Mutations in a nanobody directed at plasmid stabilization protein

The target, plasmid stabilization protein: MTIPCQVKFIDDELEKAFNSLSDEDPVKKAIIRAIQNIREDYQAGEYIPKNKIPKAYLKKYGINNVRVYDLPSAWRLMYTITGSSEIGIISVILDWMNHKDYEKLFGF

The starting nanobody, numbered sequentially along its chain: EVQLVESGGGQVETGGSLRLSCQASGSVDDISFMAWFRQRPGKEREFVATIYLYDGLATYGSSVKGRFTISRDNAKSTVYLQMNSLKPEDTAVYYCYARALLSSSWGQGTQVTVSS

Modelled complex:
């Protein structure tokens, strides 16, 4: 069962970075496709274990859940889920990065 | 808390080159990527280039790809923007940006002016 949601970027700076990528950039195309899949089902990405979430996410931003959508060429798109089925589920894009940077920041 | 200081801006003729520098200080270990944005008068800031600090992978805005090169020196906590084949439309204030665990930090900006 798929559960649709709205998709937003966490802040204007990340959204501007995304929008400014070339339309022919493979990373931009992959993020567009990922966002479309997430919009159709917020469960498209996989949960990461809570102990792998950077502590500052929780302490500074109240982020207690992260899903990771695998992109081509070892890129990762991170998002968090907020809202509810009653008021609407929102997937908030947090970041995207190469797998190596992801492992460094999330402690894998 | 990351502080950013840009340098290297100035005036150059069309076709010329400039190199911008941005030095980060403070909680530099939390930085996932650094980037350059630019702002023309009366316009919103727009993305120019990003570098991911672990592996040095770079991405570019379509208008600068092939002309600009972003690079890093992690030991100095510094990123660079080499700007070649400059055009009048590259005239803007260039801002260094760092993203650290969802925090955004900005430099004060450095003016680049490309004359005809």

All structures and changes in binding described here came from computational prediction, and none was measured.

S32T, in CDR1, was expected to enhance affinity. The serine had only grazed target D95, whereas threonine rested against target M97 and D101. Its extra methyl group probably filled space beside the methionine at little cost in bulk. This design became the incumbent, the best so far and the basis for further mutation.

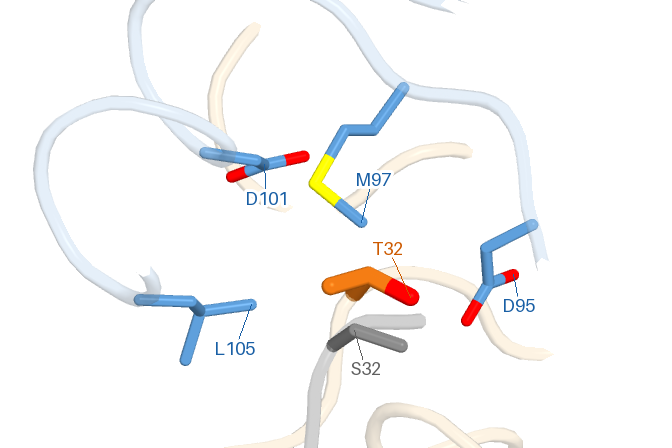
S32T near target D95, M97 and D101, with the old side chain gray, the new one orange and target residues blue. These views use one predicted model apiece and draw its polar contacts as dashes; only those that persist from model to model count as bonds in the text.

D55H, in CDR2, gave a large predicted loss. The aspartate had made only glancing contact with target W75, and the histidine variant could not be placed reliably on the target. The ring may have been too bulky, though the contacts did not establish a cause.

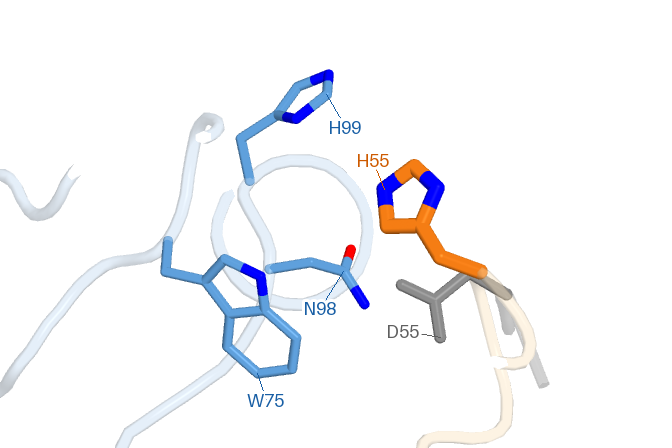
D55H with target W75, N98 and H99.

L102Y, in CDR3, was predicted to be strongly deleterious. Leucine had nestled among target I10, Y57, Y61, I63 and L94, with a backbone hydrogen bond to Y61. No dependable complex emerged with tyrosine, suggesting that this hydrophobic pocket could not accommodate a longer, rigid side chain with a polar tip.

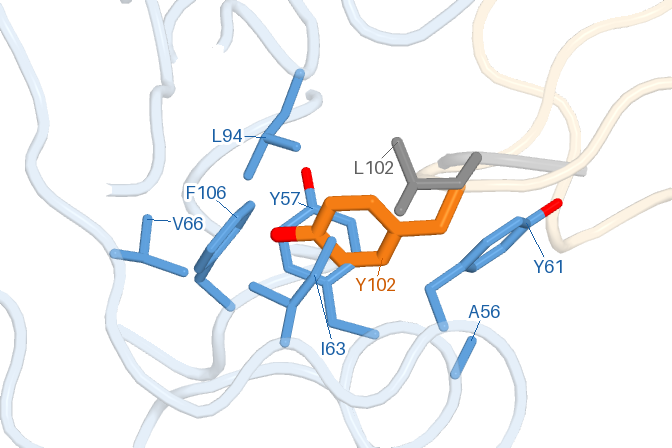
L102Y laid onto the earlier design's pose, among target Y57, Y61, I63 and L94.

Y54P, in CDR2, was expected to reduce affinity sharply. The tyrosine had merely brushed target D101, yet the variant's binding mode was uncertain. Proline restricts the backbone and lacks an amide hydrogen, so it may have distorted the loop.

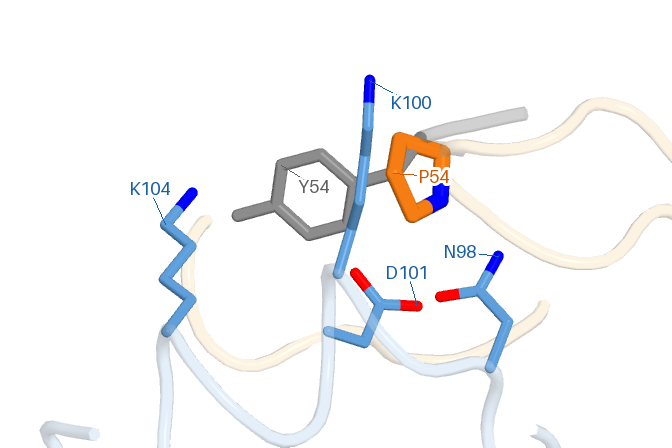
Y54P with target N98, K100, D101 and K104.

For T32E, the prediction was a large loss. Threonine had lain against target M97 and D101, and glutamate left no convincing arrangement of the two proteins. A negative charge close to target D95 and D101 was a plausible cause.

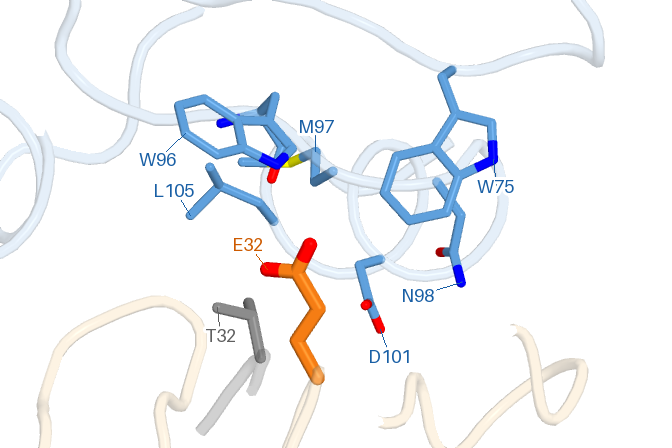
T32E with target W96, M97 and D101.

R99K, in CDR3, was predicted to be deleterious. Arginine had formed salt bridges to target D11 and D95 and touched L14. Lysine kept the charge but yielded no reliable complex, perhaps because its single amino group could not span two carboxylates as the broad guanidinium group had.

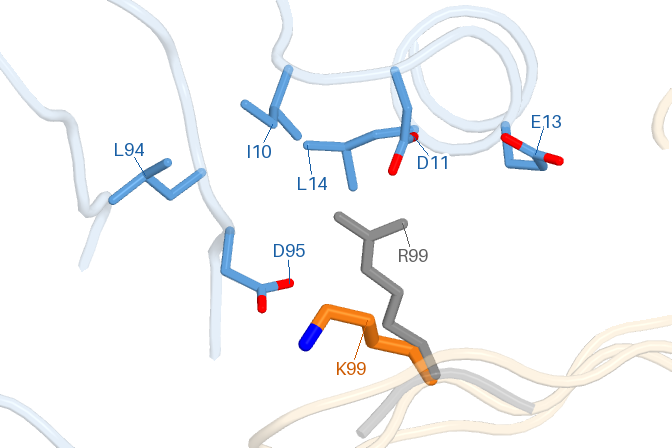
R99K laid onto the earlier design's pose, near target D11, L14 and D95.

F33W, in CDR1, produced a predicted gain. Phenylalanine had no consistent partner, while the larger indole reached A17 on a target helix, apparently closing a gap. The design became the incumbent, carrying T32 and W33.

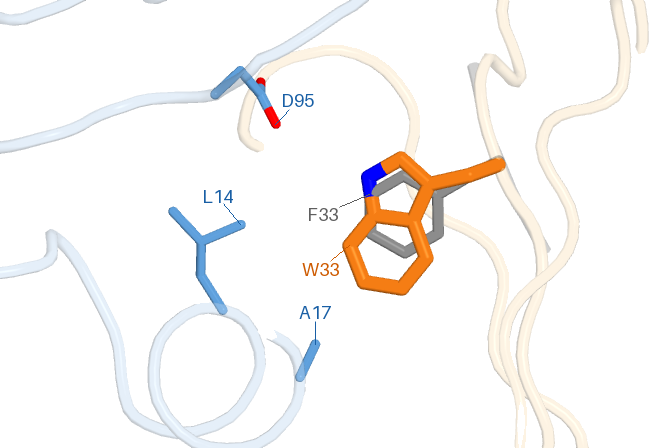
F33W with target L14, A17 and D95.

S103G+S104E, in CDR3, was expected to reduce affinity greatly. The serines had lightly touched target K60 and D11, respectively. Glycine skimmed target Y61, while glutamate brought its charge close to target D11 and E13. Binder L101 also lost target Y57, and L102 exchanged target L94 for A56. Repulsion was a likely contributor, but a loop loosened by glycine could not be excluded.

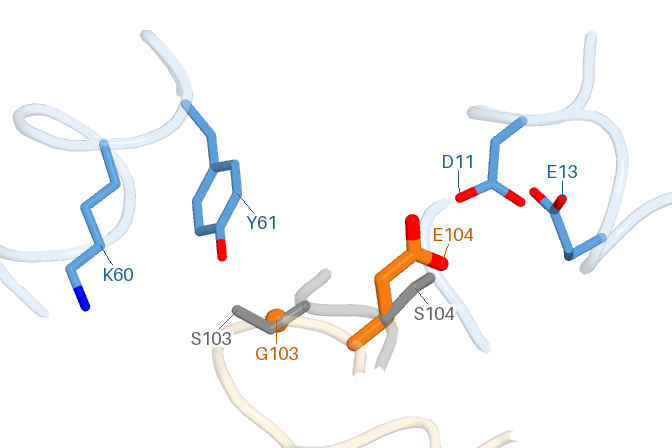
S103G+S104E with target D11, E13, K60 and Y61.

D29E+Y54D was predicted to be neutral, and the incumbent stayed. In CDR1, residue 29 kept its backbone hydrogen bond to target K104. In CDR2, Y54 had leaned on target N98 and K100; aspartate made a hydrogen bond to the first and a salt bridge to the second, but sat near the like charge of target D101. Attraction and repulsion may have cancelled.

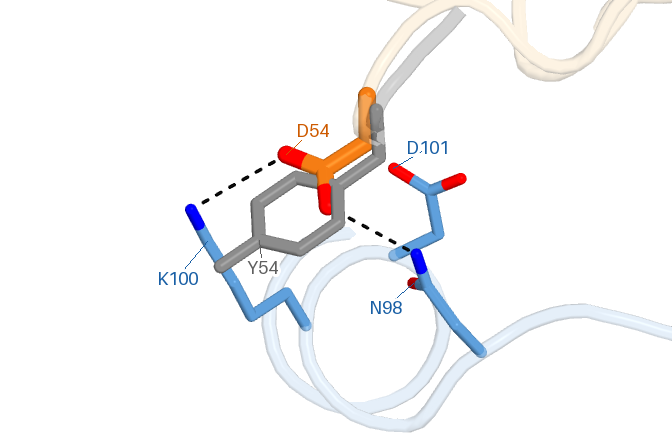
Y54D with target N98, K100 and D101.

A predicted loss followed L57D, in CDR2. Leucine had covered part of target W75, whereas aspartate found no lasting contact. A short, charged group was presumably a poor substitute against the aromatic ring, and a new backbone hydrogen bond between binder L102 and target K60 did not compensate.

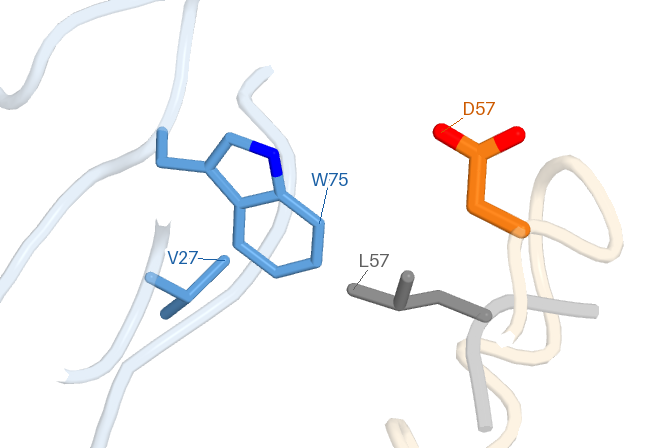
L57D with target V27 and W75.

R99Q was predicted to be severely deleterious. The incumbent's arginine had paired with target D11, and the glutamine variant had no well-supported binding mode. A neutral amide can donate hydrogen bonds but cannot offset the charge of an acidic patch, which may explain the result.

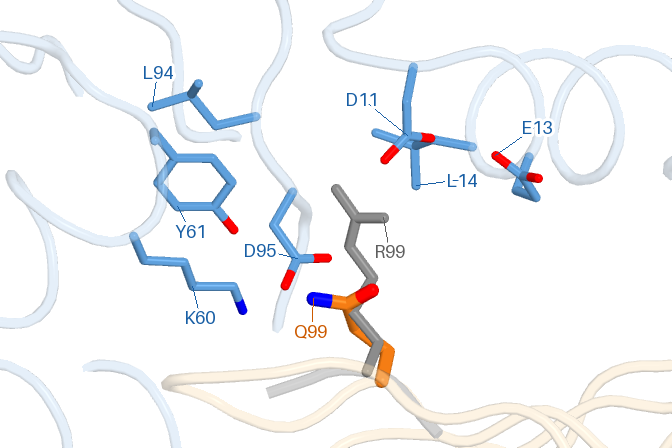
R99Q with target D11, L14 and D95.

D55S was expected to enhance affinity. Where aspartate had hardly reached target W75, serine formed both backbone and side-chain hydrogen bonds with target D101. Binder W33 gained a hydrogen bond to target D95, and Y52 shifted its bond to the backbone of target W96 and met M97. Unlike aspartate or histidine, serine was both uncharged and small, which probably let CDR2 approach D101. This became the incumbent.

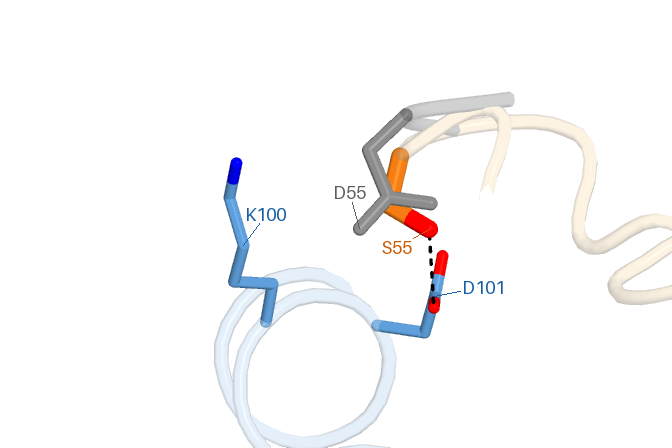
D55S near target K100 and D101, with the old binder laid onto the new pose.

T32Y+R99H led to a predicted loss. Tyrosine retained threonine's contact with target L105, added M97 and hydrogen-bonded to D95. Histidine gave up the salt bridge to target D11 for hydrogen bonds to K60 and Y61, while binder L101 lost target Y61 and L102 lost both Y57 and Y61. The disruption of CDR3 seemed to outweigh the new contacts, although neither mutation was tested alone.

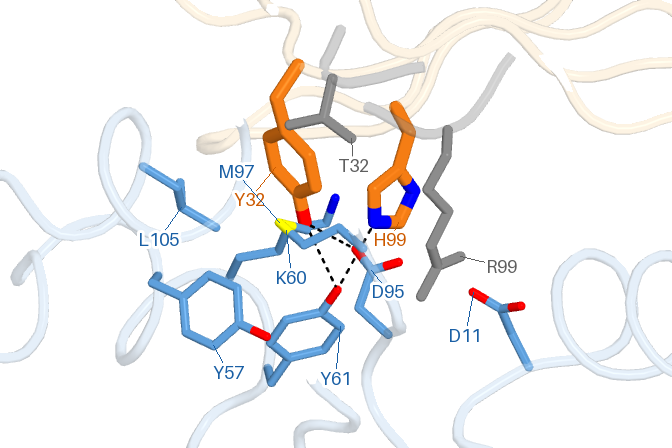
T32Y+R99H with target D11, K60, Y61, D95 and M97.

The reversion W33F was expected to reduce affinity markedly. Tryptophan had been donating a hydrogen bond to target D95, which phenylalanine, lacking a ring NH, only grazed. Binder L101 and S103 also lost their contacts with target Y61. Together with the earlier F33W design, this suggested that the indole offered both useful size and a well-placed donor.

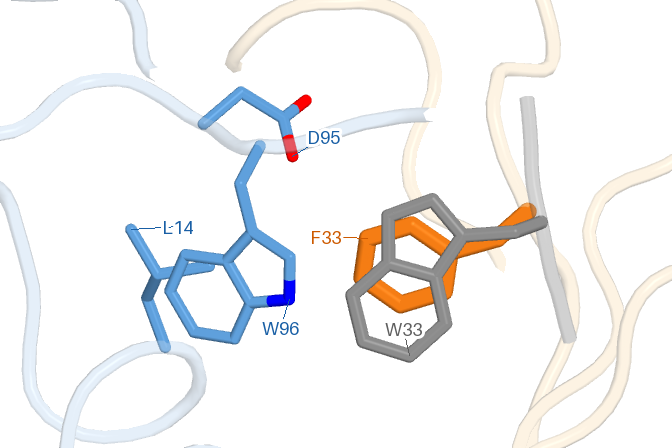
W33F with target L14, D95 and W96.

D30E, in CDR1, left predicted affinity essentially unchanged and was not retained. Aspartate had no stable contact, and the longer glutamate reached target K60 to form a salt bridge. Such a pair may gain little if both charges are already well hydrated.

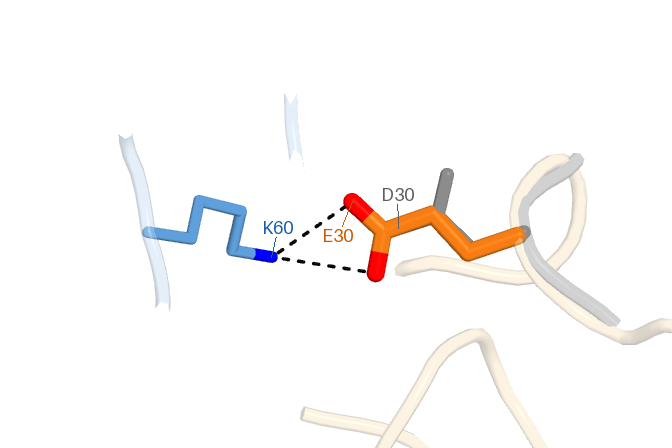
D30E with target K60.

R99V brought a large predicted loss. With the salt bridge to target D11 removed, the complex could not be modelled with confidence. Short, nonpolar valine offered neither reach nor charge, and it joined lysine and glutamine as an inadequate replacement for arginine.

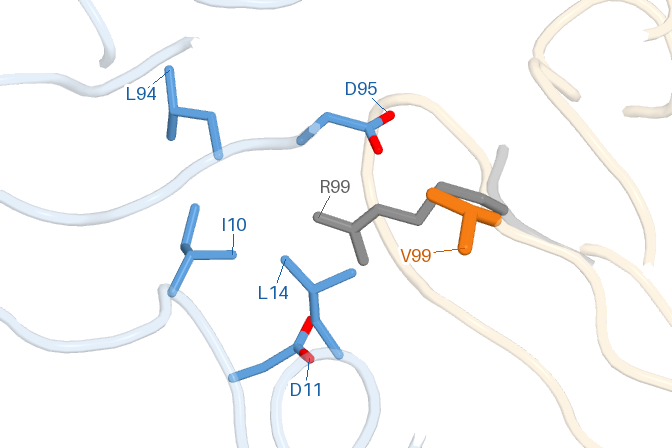
R99V laid onto the earlier design's pose, near target D11, L14 and D95.

V28T+S104K was predicted to be beneficial and became the incumbent. Residue 28, in CDR1, had no persistent target contact in either form. Serine 104 had rested against target E13; lysine kept that contact and added salt bridges to target D11 and E13. Binder E44 also paired with target K16, and L101 traded target Y61 for P54. Lysine was the likelier source of the gain, consistent with the earlier loss involving glutamate there, but neither substitution was isolated.

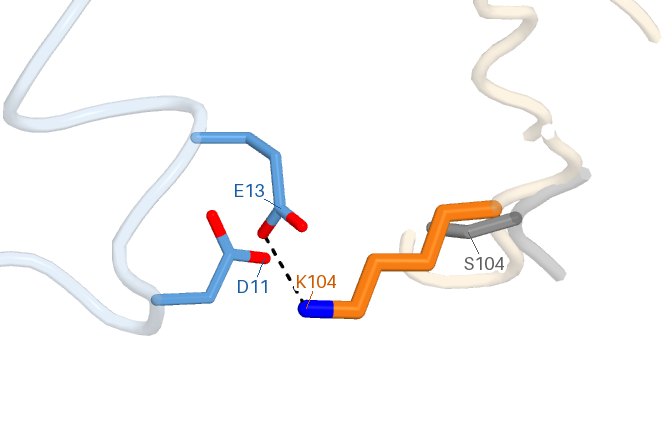
S104K near target D11 and E13, with the old binder laid onto the new pose.

The best design overall combined V28T+S32T+F33W+D55S+S104K. It had a confidently modelled interface and a large predicted gain over the starting nanobody.

Its sequence was: EVQLVESGGGQVETGGSLRLSCQASGSTDDITWMAWFRQRPGKEREFVATIYLYSGLATYGSSVKGRFTISRDNAKSTVYLQMNSLKPEDTAVYYCYARALLSKSWGQGTQVTVSS

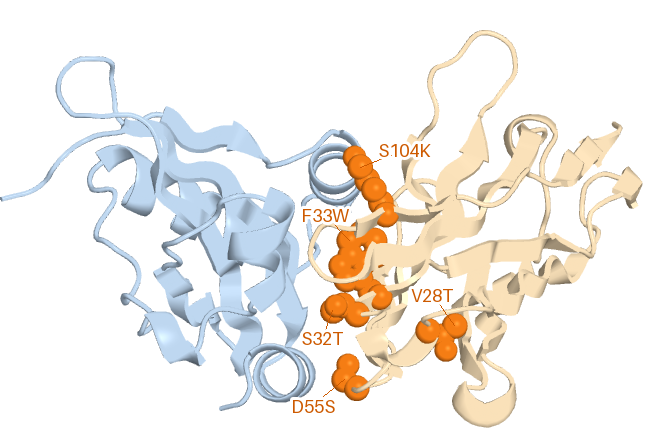
The final complex, with the target pale blue, the binder pale orange and side chains that differ from the start shown as orange spheres.

The predictions favored a binder that met the target's acidic residues with positive charges and hydrogen-bond donors. Arginine at binder position 99, bridging target D11 and D95, was preferred to every replacement tried. Lysine at 104 appeared to suit target D11 and E13, tryptophan at 33 supplied a donor to D95, and a small serine at 55 engaged D101.

Nonpolar contacts called for a close fit. The predictions favored leucine at binder position 102 among target I10, Y57, Y61 and L94, leucine at 57 against W75, and threonine at 32 beside M97. Binder Y52 lay across target W75, W96 and M97, and framework residues F37, F47 and W106 met the helix bearing target E13 and A17, although these positions were never varied.

The models disfavored acidic side chains at binder positions 32, 55, 57 and probably 104, histidine at 55, tyrosine at 102 and proline at 54. Designs that added salt bridges to target K60 or K100 brought no predicted benefit, so the more promising places for polar contacts were the target's carboxylates at D11, E13, D95 and D101.